The binder, an antibody Fv, covered a surface of a bacterial PUA domain-containing protein made up of a helix, neighbouring strands and loops, and the C-terminal tail. All structures and binding changes reported here were computed rather than measured.

Target: MPKKGLAARERWIAFGTKPKGRISVDDGAKEALLNGKSLLSVGITVLEGNFETGDIVSVIDRESSEFARGKAGLSSKQLDKVKGSRYDKEIIHRDNIVIL

Starting design: VH: DVQLQESGPSLVKPSQTLSLTCSVTGDSVTSNAWSWIRKFPGNRLEYMGYVIRSGATVYNPSLKSRISITRDTSKNQYYLDLNSVTTEDTATYYCANKNKGYWGQGTLVTVSA VL: DIVLTQSPATLSVTPGNSVSLSCRASQSVSWSLHWYQQKSHESPRLLIKFVKNLKSGIPSRFSGSGSGTDFTLSINSVETEDFGMYFCQQTDDDSFTFGGGTKLEIK

Co-folded model of the target and the binder:
């Protein structure tokens, strides 16, 4: 029986709730996300808002355009400690990213 | 350069469906988000809805039962269908790139018997 | 629905002077407030995203400020090319409501 989980997940991530925060990324991270890759900590430049693991966040490019939304894999406090540097896990898994 | 051009009828009768086409050049209709916006007489703007890269749509709740936005990737076009129009739907209709803020030149549609 | 009220409806200014245009939201829109300009016989163009972020190519005499419910577009030393309509827009909910506009005209 085919599942409708992918379409429902996409709608929930993109439209189902207001984002709890905004993650600004550099051009390399934007290119990676547009090519279906996960968001990594090294590509993050600015964090705004307070969010927990599992919350929806906006992903913002260098021109201040929201080009994606995603389900955060870390809280804002945890992410603030690692942003801009290496970290072992993706910040938002590719399956939890919707390109707008 | 991205360019957007609206096309369709300039006159539609009440109760019919208003159907417009936006032709996109300089970008792929499947690589960005695309909007429809209208401007009523008297300079009031109304955002109608948009479609994202995946084909998912979001509509203004005020239009939700009447509006449909679709795409044709082979023609690099996207479309507006607005059902059951009345004279209150008379407006200039714009297509736009949602994220980059590029708008077409607009097309006036008059709804009249 | 979130209502955006722009004031004044018309603002007359002598070129070289500065002006401020107001946009007030009926409820908080956080930082999801944007500004457009529309000159006669032209399509609207985006000036400012997210309250204060100037779109590339827009002159630095334009600036934005505010948060929550009260927002301002400022134009320092108005030039003749600046006359036209100015609209605010919120994107906090799915209606993406526009304000009613302020007409900037020569005094």

Numbering is sequential along each chain. H: and L: mark the binder's heavy and light chains, and unprefixed residues belong to the target. Each variant was built on the incumbent, the best design up to that point.

With A to R at position H:56, in CDR-H2, the binder was predicted to bind less readily. Alanine had rested against helical F15. Arginine added a salt bridge to E10 and a hydrogen bond to the A7 backbone, but brought its positive charge near R11. The H:Y50 contact with F15 and the H:T57 hydrogen bond to R11 were lost, suggesting crowding.

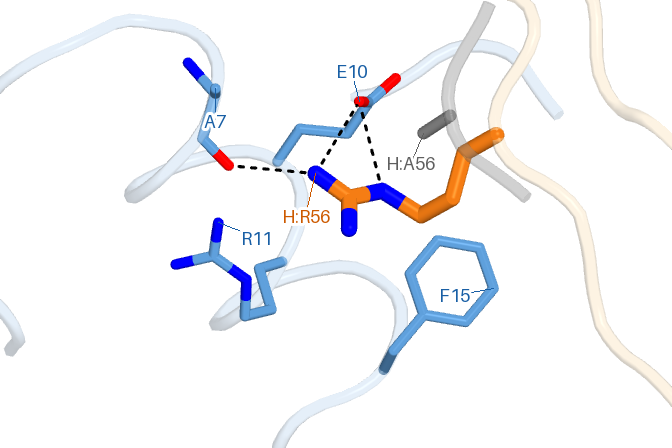
A to R at H:56 beside A7, E10, R11 and F15, with the old side chain gray, the new one orange and target residues blue. Dashes in these pictures mark polar contacts in a single prediction; the text goes by what most predictions agree on, which may be fewer bonds.

For F to W at position L:50, in CDR-L2, the predicted result was a gain. Phenylalanine had only grazed R22 and S64. Tryptophan lay against both and against I60, and hydrogen-bonded to the S64 backbone, while L:K49 also reached S64. A larger ring with an NH donor apparently suited this partly polar patch. This variant became the incumbent.

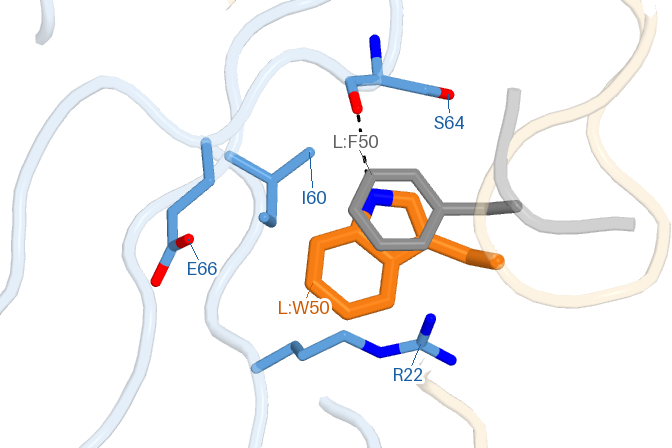
F to W at L:50, with R22, I60, S64 and E66.

When Y to M at position H:50 and R to V at position H:53 were introduced into CDR-H2, predicted binding declined. Methionine kept little of tyrosine's contact with F15. Valine still met I99 but could not make arginine's hydrogen bond to the L34 backbone, and H:A56 left F15. Either edit could have been responsible.

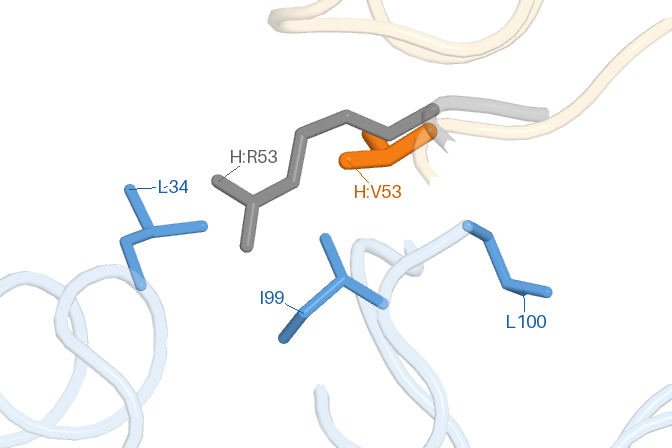
R to V at H:53, with L34, I99 and L100.

Carrying W to F at position L:50 and D to G at position L:94, the modelled complex appeared less stable. Phenylalanine retained R22 and I60 but lost S64, hydrogen bond included. Neither residue at L:94, in CDR-L3, made a lasting contact, so the visible loss lay at L:50.

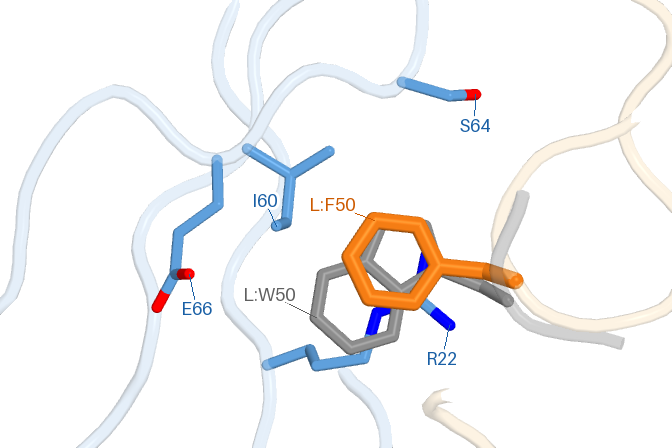
W to F at L:50, with R22, I60, S64 and E66.

With A to D at position H:33, in CDR-H1, the binder was predicted to bind far less readily. Alanine had lightly touched the terminal L100. The variant could not be placed reliably on the target, so a penalty for putting a larger, charged group there remained conjecture.

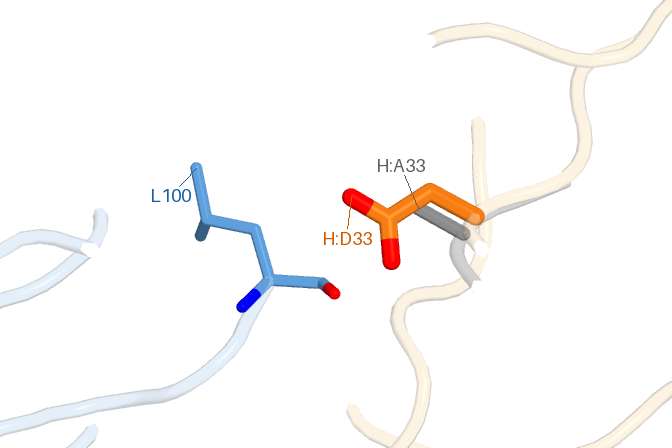
A to D at H:33 near L100, with the variant laid onto the incumbent's pose.

For W to Y at position L:50, the computed result was a loss. Tyrosine still met R22, I60 and S64, but the hydrogen bond to the S64 backbone disappeared, as did the contact of L:W31 with G21. Its hydroxyl apparently could not replace the indole NH.

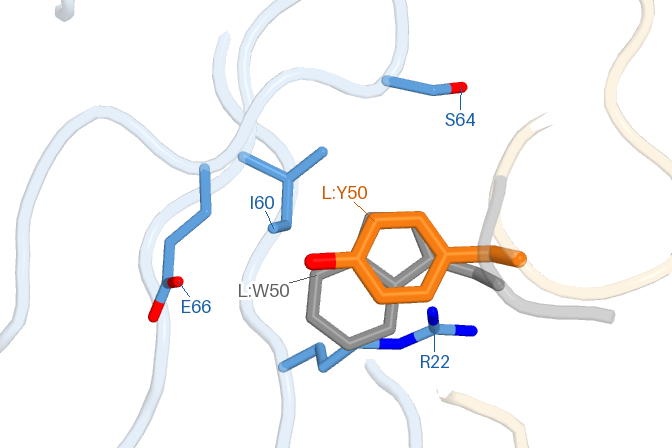
W to Y at L:50, with R22, I60, S64 and E66.

When S to D at position H:54 was introduced into CDR-H2, predicted binding fell. Serine had hydrogen-bonded to E10, whereas aspartate only brushed K4 and L6, and H:T57 lost its bond to R11. Replacing a donor with an acid probably set up repulsion from E10.

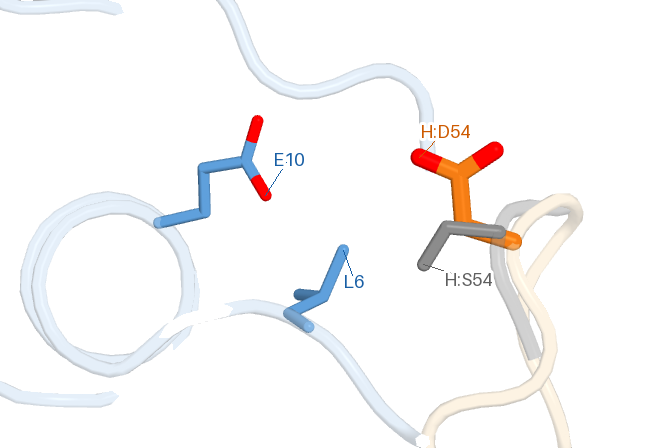
S to D at H:54, with L6 and E10.

Carrying D to I at position L:94, the modelled complex appeared about as stable as the incumbent. Aspartate had no persistent partner and isoleucine merely skimmed F15, probably burying too little surface to matter. The edit was not kept.

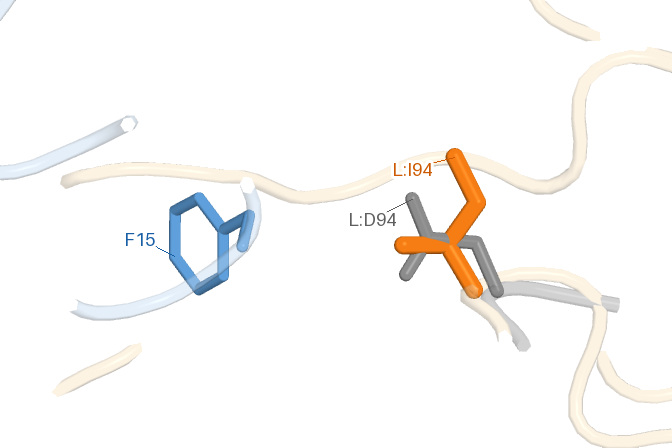
D to I at L:94, with F15.

With I to W at position H:52 and K to N at framework position L:49, the binder was predicted to bind much less readily. Tryptophan met F15 and L100 as isoleucine had, and asparagine added a backbone hydrogen bond to the existing S64 contact. However, the pose shifted: H:N99 and H:R53 gained contacts, but the H:Y50–F15 contact and the hydrogen bonds to L34 and R11 were lost. The bulkier ring may have displaced CDR-H2, although neither edit was tested alone.

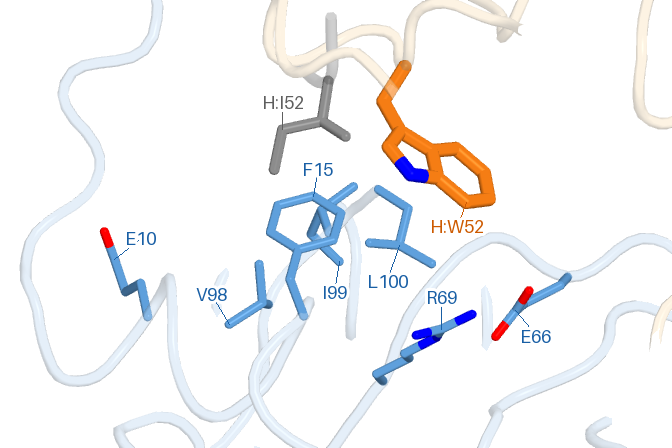
I to W at H:52, with E10, F15, E66, R69, V98, I99 and L100.

For V to F at position H:58, in CDR-H2, the predicted result was a gain. Both residues lay against F15, but an aromatic ring plausibly covered more of it. H:N99 also acquired a hydrogen bond to the E66 backbone. The edit was carried forward.

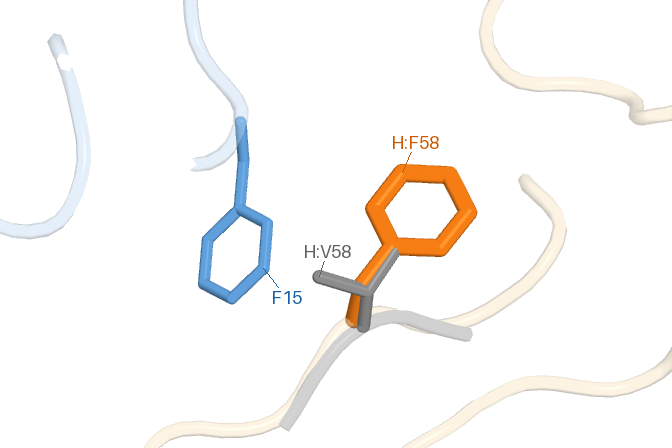
V to F at H:58, with F15.

When W to F at position L:50 was introduced alone, predicted binding declined. R22 and I60 again stayed in contact, while the S64 contact and hydrogen bond vanished. The reversion was thus unfavourable without any edit at L:94.

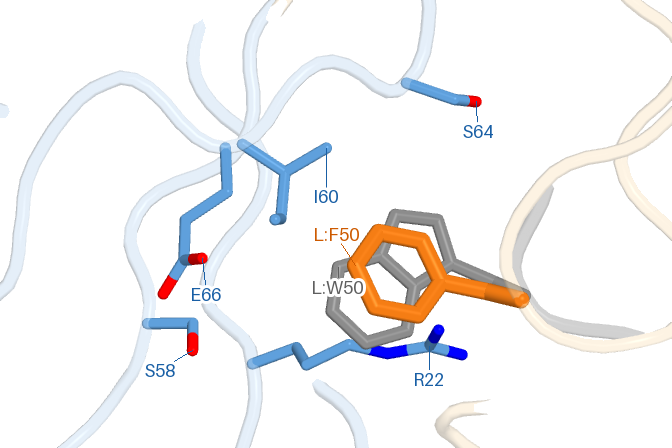
W to F at L:50, with R22, S58, I60, S64 and E66.

Carrying Y to F at position H:50 and R to Y at position H:53, the modelled complex appeared far less stable. Phenylalanine kept F15, and the new tyrosine spread over L34, I99 and L100 but lacked arginine's hydrogen bond to L34. H:N99 traded its E66 bond for one to L100, while H:I52 and H:A56 both left F15. The weaker enclosure of F15 was a plausible cause, attributable to neither edit individually.

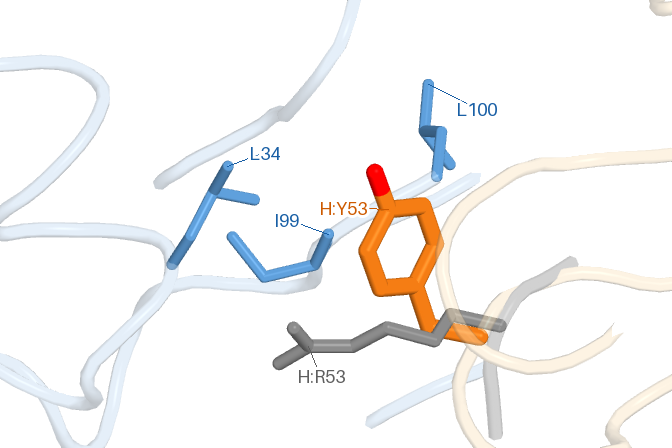
R to Y at H:53, with L34, I99 and L100.

With T to P at position H:57, the binder was predicted to bind less readily. The backbone hydrogen bond to R11 survived, but H:R53 lost its bond to L34. Proline's rigidity may have altered the shape of CDR-H2.

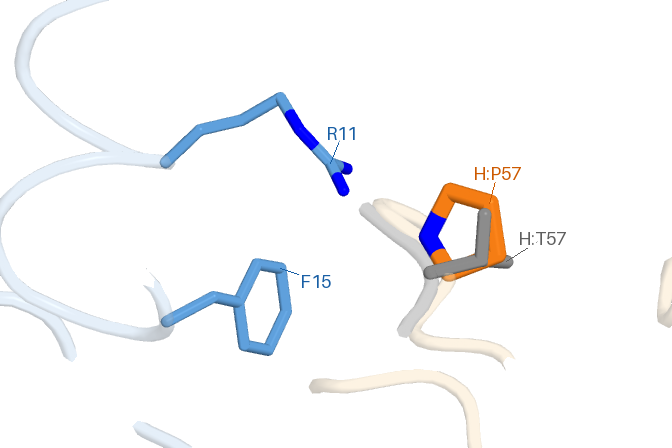
T to P at H:57, with R11 and F15.

For A to I at position H:56, the computed result was a large loss. Isoleucine reached E10 and R11 as well as F15, so the contacts alone did not explain it. Together with the arginine variant, it suggested little room against the helix.

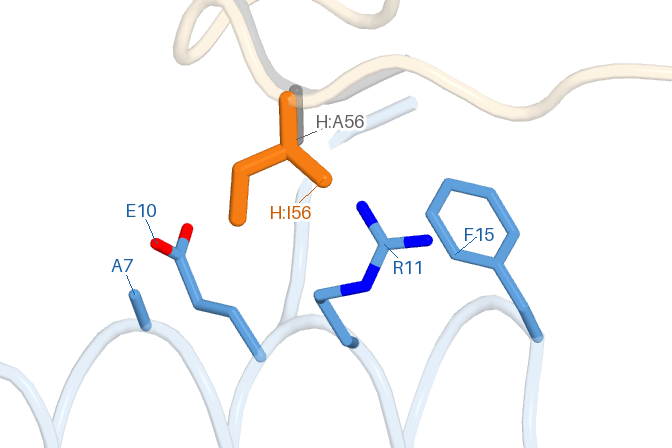
A to I at H:56, with A7, E10, R11 and F15.

When K to Y at position L:49 was introduced, predicted binding weakened. Tyrosine added a hydrogen bond to the S64 contact, and H:K100 formed a salt bridge with E63. However, L:W50 lost I60 and S64, including its hydrogen bond, as though the adjacent rings competed for space.

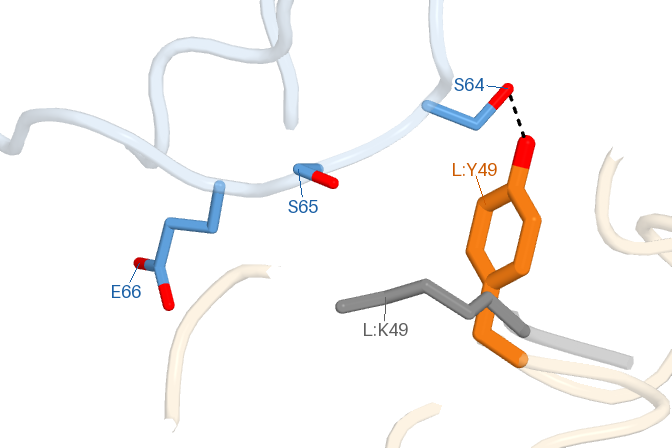
K to Y at L:49, with S64, S65 and E66.

Carrying N to Y at position H:32 and F to W at position H:58, the modelled complex appeared as stable as the incumbent. H:32, in CDR-H1, stayed at the fringe of L100, and tryptophan met F15 as phenylalanine had. The larger side chains found no new partners, and neither was retained.

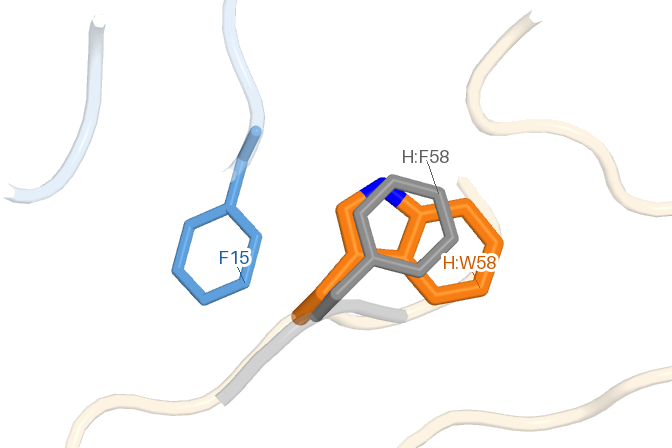
F to W at H:58, with F15.

With K to R at position H:98, in CDR-H3, and D to L at position L:92, in CDR-L3, the binder was predicted to bind more readily. Lysine had scarcely reached E66, whereas arginine formed a salt bridge with it, despite lying near the like-charged R69. Leucine gave up aspartate's salt bridge to K18 but stayed against that residue, joined by L:D93. L:D94 paired with R69, possibly offsetting the repulsion, and H:N99 lost its E66 bond. The edits' contributions could not be separated, and both entered the incumbent.

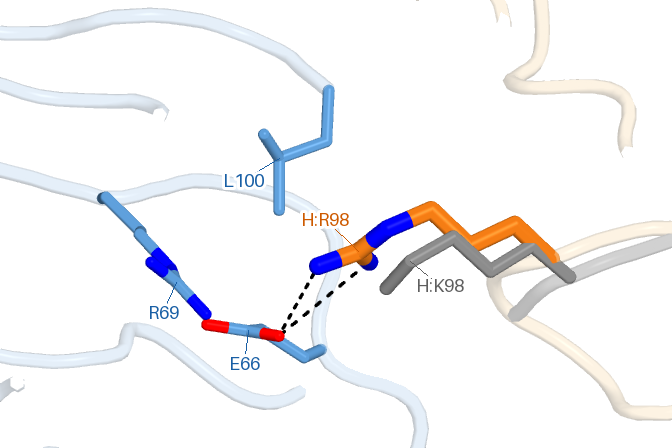
K to R at H:98, with E66, R69 and L100.

For A to V at position H:33, the predicted result was a loss. Valine made fuller contact with L100, and L:K49 gained hydrogen bonds to the E63 backbone and S65, leaving the decline unexplained by contacts. As aspartate had also lowered predicted binding, this site may have tolerated little beyond a methyl group.

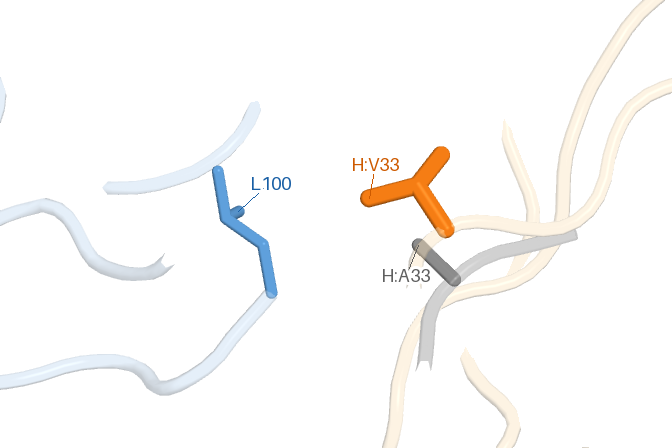
A to V at H:33, with L100.

The best design combined F to W at position L:50, V to F at position H:58, K to R at position H:98 and D to L at position L:92. It was predicted to bind far better than the starting design, with a confidently modelled interface.

Final design: VH: DVQLQESGPSLVKPSQTLSLTCSVTGDSVTSNAWSWIRKFPGNRLEYMGYVIRSGATFYNPSLKSRISITRDTSKNQYYLDLNSVTTEDTATYYCANRNKGYWGQGTLVTVSA VL: DIVLTQSPATLSVTPGNSVSLSCRASQSVSWSLHWYQQKSHESPRLLIKWVKNLKSGIPSRFSGSGSGTDFTLSINSVETEDFGMYFCQQTLDDSFTFGGGTKLEIK

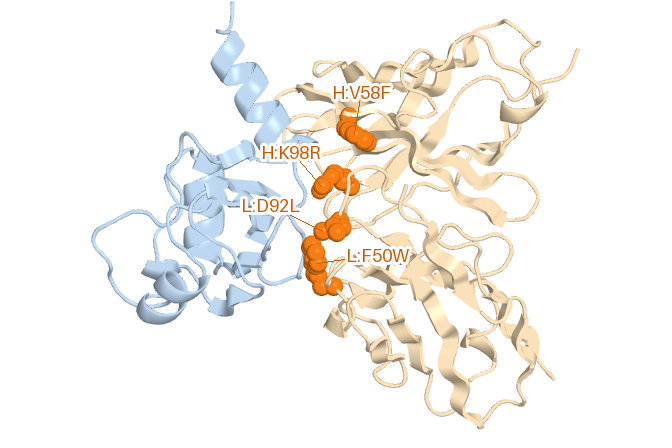
The final complex, with the target pale blue, the binder pale orange and side chains differing from the start as orange spheres.

Overall, the predictions favoured enclosing F15 with H:Y50, H:I52, a small H:A56 and an aromatic residue at H:58. Around this core, the preferred design kept a hydrogen-bond donor at H:54 for E10, the H:T57 backbone on R11, and H:R53 bridging L34 and the tail. On the patch formed by R22, I60 and S64, tryptophan at L:50 was preferred to phenylalanine or tyrosine, probably for both its breadth and its NH. Arginine at H:98 facing E66 and leucine at L:92 against K18 were favoured as a pair, with L:D94 meeting R69.

The predictions disfavoured larger residues at H:33 and H:56, an acid facing E10, proline at H:57 and tyrosine at L:49. Added contacts often failed to improve predicted binding, particularly when they came at the expense of those around F15 or L:W50.